Interviewer: The target is the bacterial endoribonuclease YoeB: MKKIAFEPEAFEQLGLWTIEDKKIFKKILELIKDIQREPFSGIGKPEALKYELQGYWSRRITDEHRLVYKVEEDLIIILSCKYHYE

The starting nanobody, numbered sequentially along its chain, is: EVQLVESGGGLVQPGGSLRLSCAASGFTFSSHFMYWVRQAPGKGLEWVSEISSSGGYIKYPDSVKGRFTISRDNAKNTLYLQMNSLRPEDTAVYYCAKLRVSPGSVGLDYRGQGTLVTVSS

Backbone model:
Amino acid sequence: MKKIAFEPEAFEQLGLWTIEDKKIFKKILELIKDIQREPFSGIGKPEALKYELQGYWSRRITDEHRLVYKVEEDLIIILSCKYHYE
Amino acid sequence: EVQLVESGGGLVQPGGSLRLSCAASGFTFSSHFMYWVRQAPGKGLEWVSEISSSGGYIKYPDSVKGRFTISRDNAKNTLYLQMNSLRPEDTAVYYCAKLRVSPGSVGLDYRGQGTLVTVSS
């Protein structure tokens, strides 16, 4: 089973979800467990990202929020679990 | 607001070296993966390097591996690209970027003007 590494921004986002919406927090944990079992298929409509993000994947947390991750040999890196308006 | 300002480009002969810098502001630089991408004349954007928030994870495509070195100084909010053994095919505008996650969309954010690197005899 691959280890999970959160980038600091993603970890902060996860913590904020415990305050803002516990259902979203629980969904993120569900998605991460599913990624550990099968990184490239499963719940949340896994999608390989294209172009300069080739090698990255996303899963839908909600219609608007995405779990963005990258799969390495022994590690899954979580880069984001919340959108930002920019 | 997010700002990324690239510098350090110029004209250099083949085999030469340049060090690019990217000054970042408007976000918590030390919490983000950072990227270098480039665009050669008449071509699309090409990924050149990536570095994790701590600097502990770094990757390059085969085209630059062994010649280019990405680094960061989180105390100065600055990303670097040391380019050695430059070749004519490295001629491009170089951009630094960060991950952009908007509602329903994921991409890279290259807000700077870039810095031109020209490798020519």
């Amino acid at each position: 089973m691959k280890k999970i590494a959160f980038e600091p921004e993603a970890f902060e986002q996860l913590g904020l979800w415990t305050i803002e919406d516990k259902k979203i927090f629980k969904k993120i944990l569900e998605l991460i467990k599913d990624i550990q079992r099968e990184p490239f298929s499963g719940i949340g409509k896994p999608e390989a990202l294209k172009y300069e993000l080739q090698g990255y994947w996303s899963r839908r947390i909600t219609d608007e929020h995405r779990l963005v991750y990258k799969v390495e040999e022994d590690l899954i890196i979580i880069l984001s679990c919340k959108y930002h308006y920019e | 607001e997010v700002q990324l300002v690239e510098s350090g480009g110029g004209l250099v002969q083949p085999g030469g070296s340049l060090r690019l810098s990217c000054a970042a502001s408007g976000f918590t630089f030390s919490s983000h993966f950072m990227y270098w991408v480039r665009q050669a004349p008449g071509k699309g954007l090409e990924w050149v390097s990536e570095i994790s928030s701590s600097g502990g994870y770094i990757k390059y495509p085969d085209s630059v591996k062994g010649r280019f070195t990405i680094s960061r100084d989180n105390a100065k909010n600055t990303l670097y690209l040391q380019m050695n053994s430059l070749r004519p095919e490295d001629t491009a505008v170089y951009y630094c970027a960060k991950l952009r996650v908007s509602p329903g969309s994921v991409g890279l954010d290259y807000r700077g003007q870039g810095t031109l690197v020209t490798v020519s005899s």

Designer: Every structure and outcome here comes from computational prediction, and none is confirmed by experiment.

Interviewer: The first trial is Pro103Val in the binder's CDR3, where proline rests against target Glu64, Tyr83 and Tyr85. What happens?

Designer: It ranks worse than the start, and no reliable binding pose emerges. Valine's branching next to the backbone may suit this loop poorly.

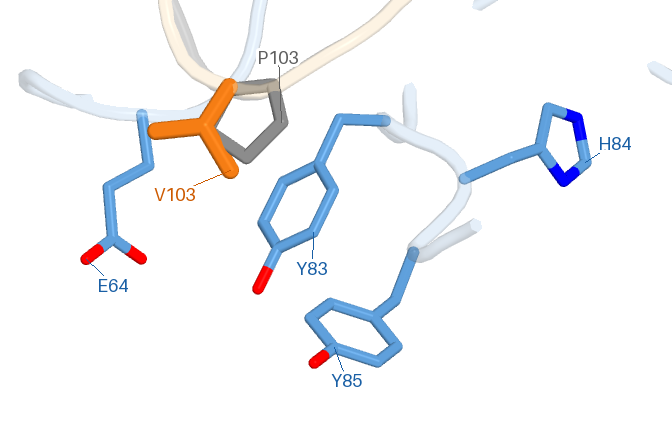
Pro103Val, with the old side chain gray, the new one orange, and target Glu64, Tyr83, His84 and Tyr85 blue. Only one of the repeated predictions is pictured each time, with dashes for its possible hydrogen bonds; the description keeps to bonds found in a majority of the models.

Interviewer: What about Pro103Asn with Leu99Phe? Leu99, also in CDR3, touches target Leu53 and Leu79.

Designer: The pair comes out far behind, with its placement uncertain. Phenylalanine might crowd the leucine's space, or asparagine might loosen the loop, but their effects cannot be separated.

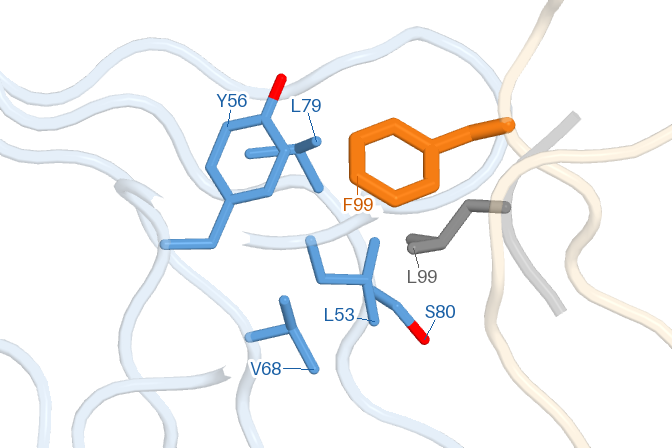
Leu99Phe near target Leu53, Tyr56, Val68 and Leu79.

Interviewer: In CDR1, Ser31 only grazes target Glu7, Pro8 and Glu9. What does Ser31Asn do?

Designer: Predicted affinity is about unchanged, so serine stays. Asparagine lies against target Pro8 and Glu9, makes a backbone hydrogen bond with Glu9 and hydrogen-bonds to Glu12. These bonds may merely replace ones made with water.

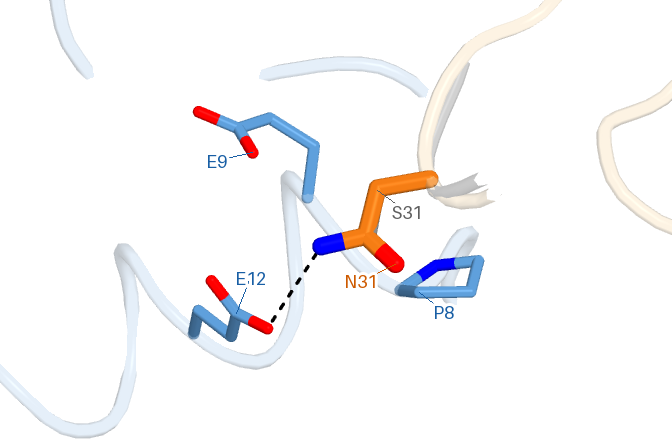
Ser31Asn beside target Pro8, Glu9 and Glu12.

Interviewer: And Pro103Arg, at the proline touching target Glu64, Tyr83 and Tyr85?

Designer: It ranks about level and is not kept. Arginine still meets Glu64 and Tyr83 but loses Tyr85, suggesting that a long side chain can roughly substitute for the ring.

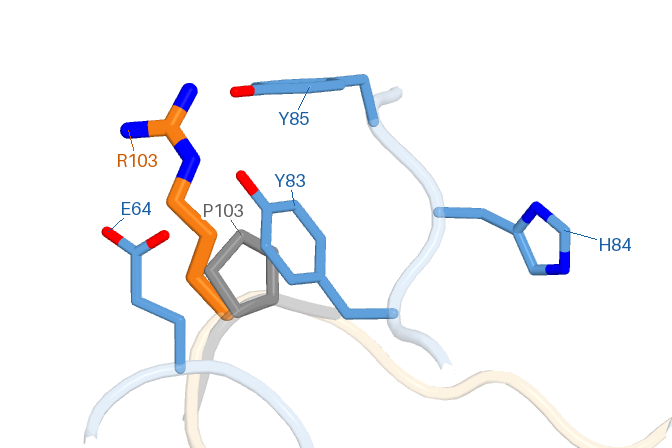
Pro103Arg with target Glu64, Tyr83 and Tyr85.

Interviewer: How does Pro103Lys fare at that same spot?

Designer: It makes little predicted difference, and proline remains. Lysine contacts target Tyr83 and forms a salt bridge with Glu64, while binder Asp109 no longer sits close to the like-charged target Glu86. Losing the Tyr85 contact and proline's rigidity may offset those benefits.

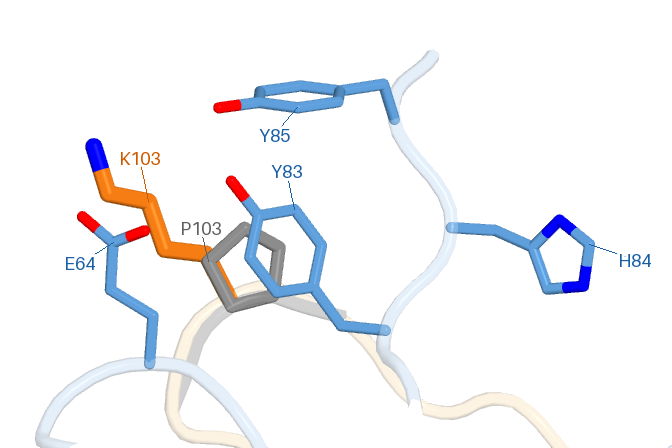
Pro103Lys with target Glu64, Tyr83 and Tyr85.

Interviewer: Next come Lys59Asn and Gly104Tyr. Lys59 in CDR2 forms a salt bridge with target Glu72, and Gly104 in CDR3 hydrogen-bonds to target Glu64, backbone to backbone.

Designer: Together they are predicted to destabilize the complex, and the pose is unresolved. Asparagine removes the bridging charge, and tyrosine may not fit where glycine does. Either could be responsible.

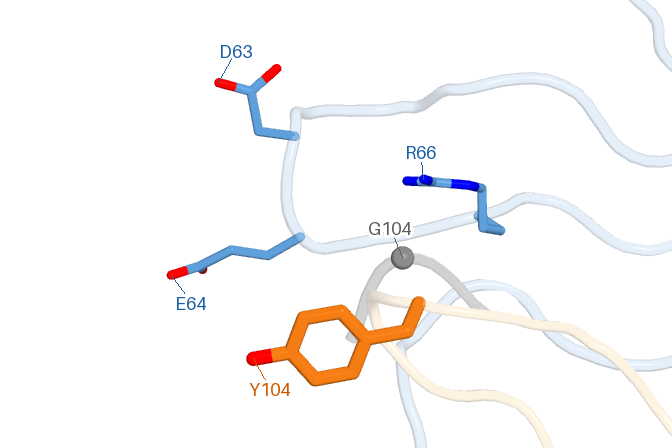
Gly104Tyr near target Asp63, Glu64 and Arg66.

Interviewer: What about Phe33Val? That CDR1 ring lies across target Glu7, Ile77 and Leu79.

Designer: Predicted affinity decreases. There is no dependable pose to inspect, but valine is probably too short to cover this largely hydrophobic patch.

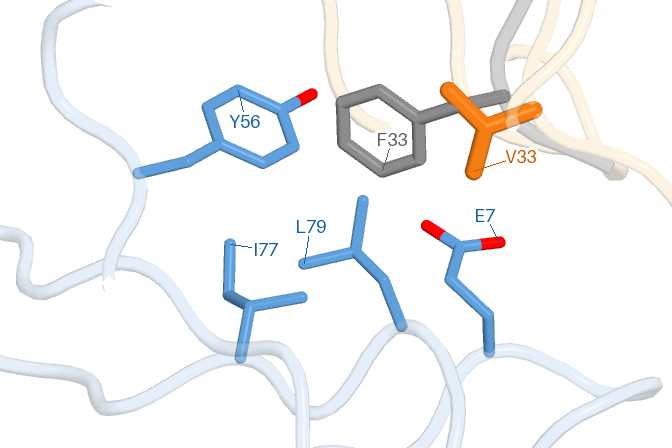
Phe33Val facing target Glu7, Tyr56, Ile77 and Leu79.

Interviewer: Tyr35 in CDR1 both presses against target Tyr56 and hydrogen-bonds to it. What follows from Tyr35Phe?

Designer: It ranks worse. Phenylalanine touches target Leu53 and Tyr56 without the hydrogen bond, and binder Phe33 loses target Ile77. A ring here may need that bond to compensate for its bulk.

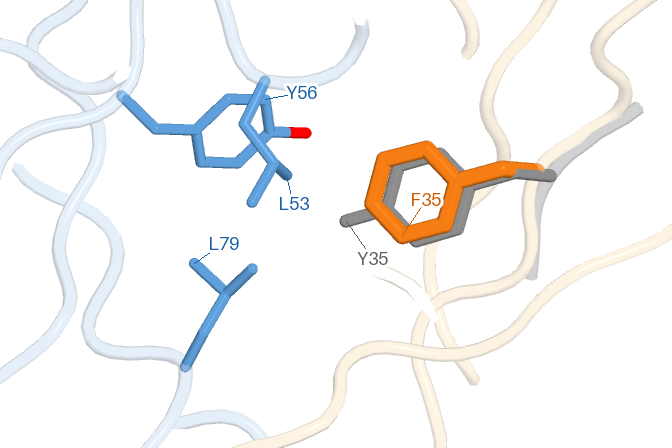
Tyr35Phe beside target Leu53, Tyr56 and Leu79.

Interviewer: And Phe33Trp with Ser53Asp? Phe33 covers target Glu7, Ile77 and Leu79, while Ser53 in CDR2 hydrogen-bonds to that same Glu7.

Designer: They are predicted to diminish binding sharply, leaving no trustworthy pose. Aspartate could repel Glu7 and tryptophan could be oversized, though neither is tried alone.

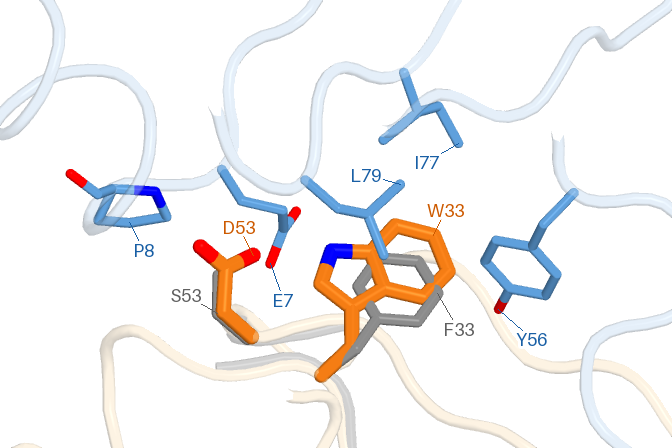
Phe33Trp and Ser53Asp laid onto the earlier design's pose, with target Glu7, Ile77 and Leu79.

Interviewer: How about His32Arg with Leu99Thr? His32 in CDR1 only brushes target Glu7 and Glu9, and Leu99 meets target Leu53 and Leu79.

Designer: This ranks far worse, and the binder cannot be placed with confidence. Threonine may give up hydrophobic packing, or arginine may disturb CDR1.

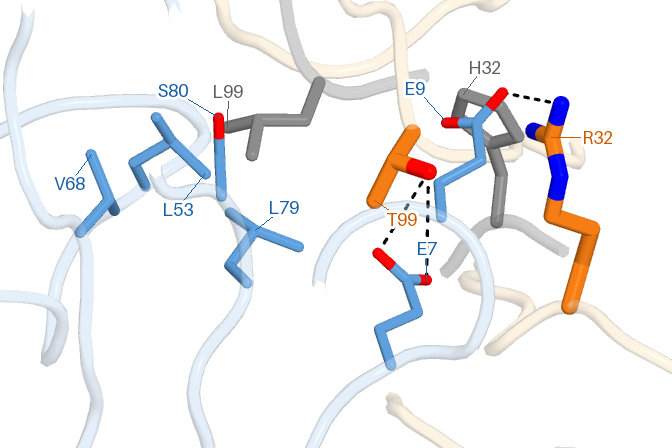
His32Arg and Leu99Thr with target Glu7, Glu9, Leu53 and Leu79.

Interviewer: What does Tyr35Leu do, replacing the ring that touches and hydrogen-bonds to target Tyr56?

Designer: It comes out ahead in the prediction and becomes the working design. Leucine touches Tyr56 without the bond, and binder Trp47, Leu99 and Val101 gain contacts with target Gln54, Tyr56 and Val68, respectively. Since phenylalanine also lacks the hydroxyl, the likely advantage is a smaller side chain that lets its neighbours settle closer.

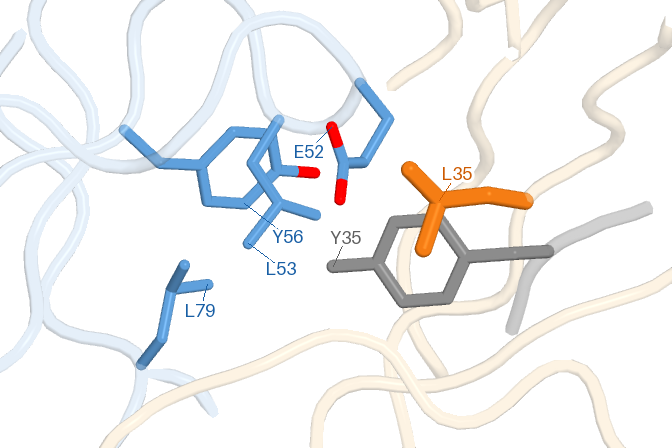
Tyr35Leu beside target Leu53, Tyr56 and Leu79.

Interviewer: Now take Val101Tyr with Pro103Phe in CDR3. Val101 contacts target Val68 and Tyr83 and shares a backbone hydrogen bond with His84. Pro103 touches target Tyr83 and Tyr85.

Designer: The pair is predicted to boost binding, and both mutations carry forward. Tyr101 keeps the backbone bond and spans target Val68, Ser80 and His84, while Phe103 meets Glu64 and Tyr83. Binder Leu99 trades target Leu79 for Leu49, and the Trp47 contact disappears. The rings may fill the surface better, but this trial alone credits neither.

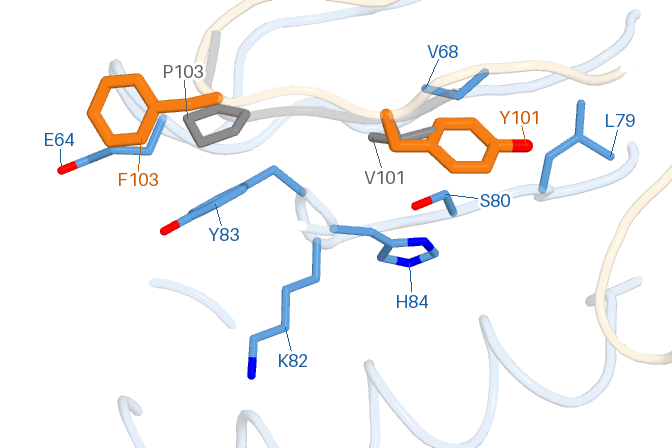
Val101Tyr and Pro103Phe with target Glu64, Val68, Ser80, Tyr83 and His84.

Interviewer: Val106 in CDR3 sits among target Leu49, Arg66 and Val68. What about Val106Ile?

Designer: Predicted affinity decreases steeply, and no convincing pose remains. Isoleucine is just one carbon larger, so the space is probably tight.

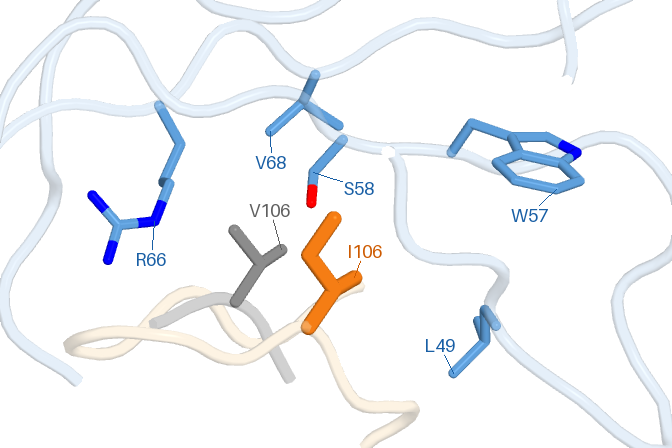
Val106Ile among target Leu49, Arg66 and Val68.

Interviewer: What if Tyr101Val reverts the residue lying on target Val68, Ser80 and His84?

Designer: It falls far behind the working design. Valine retains Val68 and the backbone bond, but exchanges packing against Ser80 and His84 for target Tyr83. This isolates the tyrosine, suggesting that its reach, more than binder Phe103, explains the earlier gain.

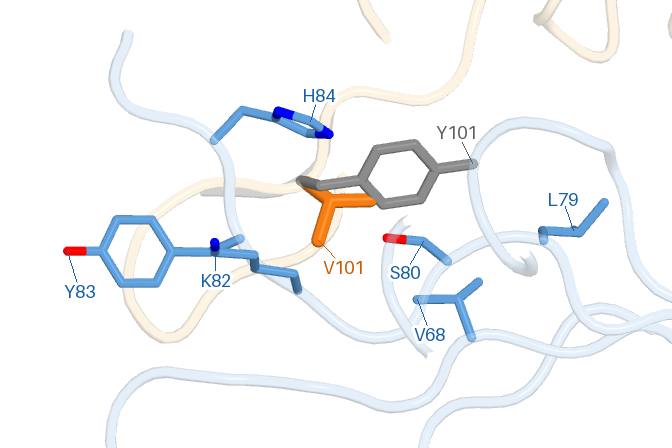
Tyr101Val near target Val68, Ser80, Tyr83 and His84.

Interviewer: And His32Gly with Phe103Lys? His32 now skims target His84 and Glu86, and Phe103 rests on target Glu64 and Tyr83.

Designer: They are predicted to stabilize the complex, and both join the working design. Gly32 just grazes target Glu7, Lys103 keeps the ring's partners, and binder Leu99 loses target Leu49. These contacts do not explain the gain. Lysine may suit the acidic Glu64, but it only tied with proline earlier, so the glycine or the changed surroundings may matter.

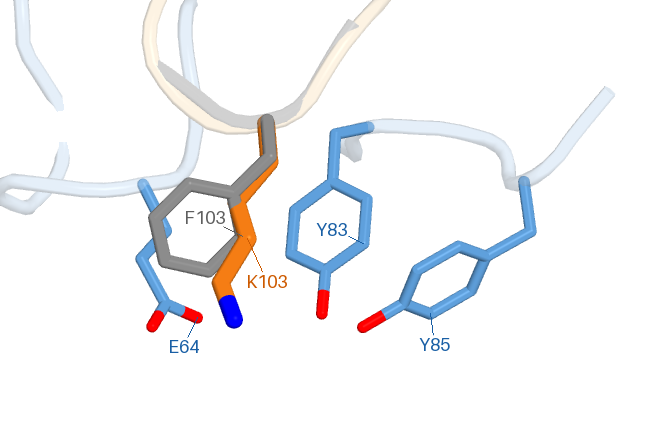
Phe103Lys with target Glu64, Tyr83 and Tyr85.

Interviewer: How does Tyr101Val fare in this background, where tyrosine still covers target Val68, Ser80 and His84?

Designer: It ranks worse. Valine touches target Val68 and Leu79, but the backbone bond to His84 goes, as does a salt bridge between binder Lys98 and target Glu86. Tyrosine seems to help hold CDR3 against the target's tail.

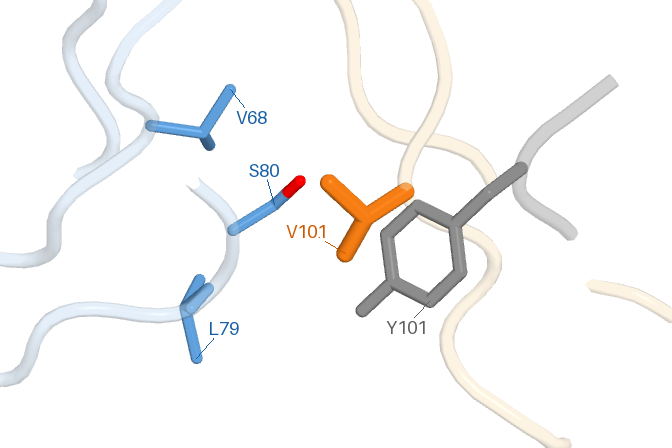
Tyr101Val, with the old binder laid onto the new pose, near target Val68, Leu79 and Ser80.

Interviewer: What about Ser31Ala with Leu35Tyr? Ser31 now touches and hydrogen-bonds to target Glu9, while Leu35 scarcely reaches target Leu53 and Tyr56.

Designer: They are predicted to diminish binding greatly. Alanine still meets Glu9, with a backbone hydrogen bond, and tyrosine regains its bond to Tyr56. Despite some gains elsewhere, binder Phe33 and Leu99 lose Tyr56, and Gly104 loses its bond to target Glu64. That fits a bulky Tyr35 displacing its neighbours, although alanine may contribute.

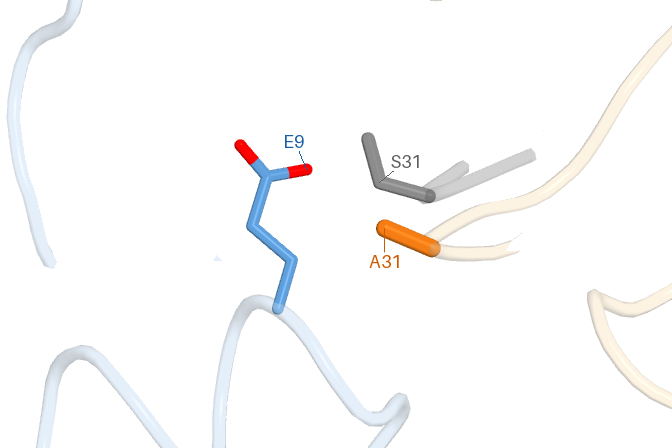
Ser31Ala beside target Glu9.

Interviewer: Which design is best overall?

Designer: The one carrying His32Gly, Tyr35Leu, Val101Tyr and Pro103Lys: EVQLVESGGGLVQPGGSLRLSCAASGFTFSSGFMLWVRQAPGKGLEWVSEISSSGGYIKYPDSVKGRFTISRDNAKNTLYLQMNSLRPEDTAVYYCAKLRYSKGSVGLDYRGQGTLVTVSS

It ranks far better than the start, and its predicted interface is moderately confident.

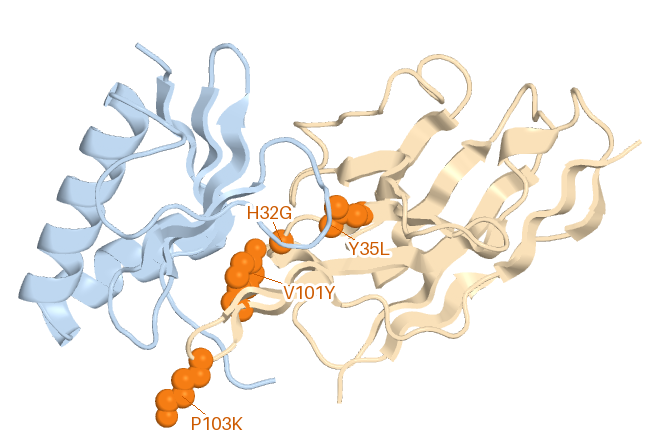
The final complex, with the target pale blue, the binder pale orange and side chains that differ from the start as orange spheres.

Interviewer: What does this target want from a binder?

Designer: The predictions favor carefully sized side chains over the target's strands: an aromatic Phe33 on target Ile77 and Leu79, a compact Leu35 near target Tyr56, Tyr101 reaching from target Val68 to His84, and a small Val106 beside target Leu49 and Arg66.

Around them, the modelled interface keeps polar links from binder Ser53 to target Glu7 and from binder Gly104 to the target's Glu64 backbone. Binder Glu50, Lys59 and Lys98 form salt bridges with target Lys70, Glu72 and Glu86, respectively. Binder position 103 accepts lysine, arginine or proline, with lysine alongside Gly32 in the best design.

On the binder, the predictions argue against valine at 33, 101 or 103, aromatic rings at 35, and isoleucine at 106. They also favor retaining Ser53, Lys59, Leu99 and Gly104, more tentatively, because those change only in pairs.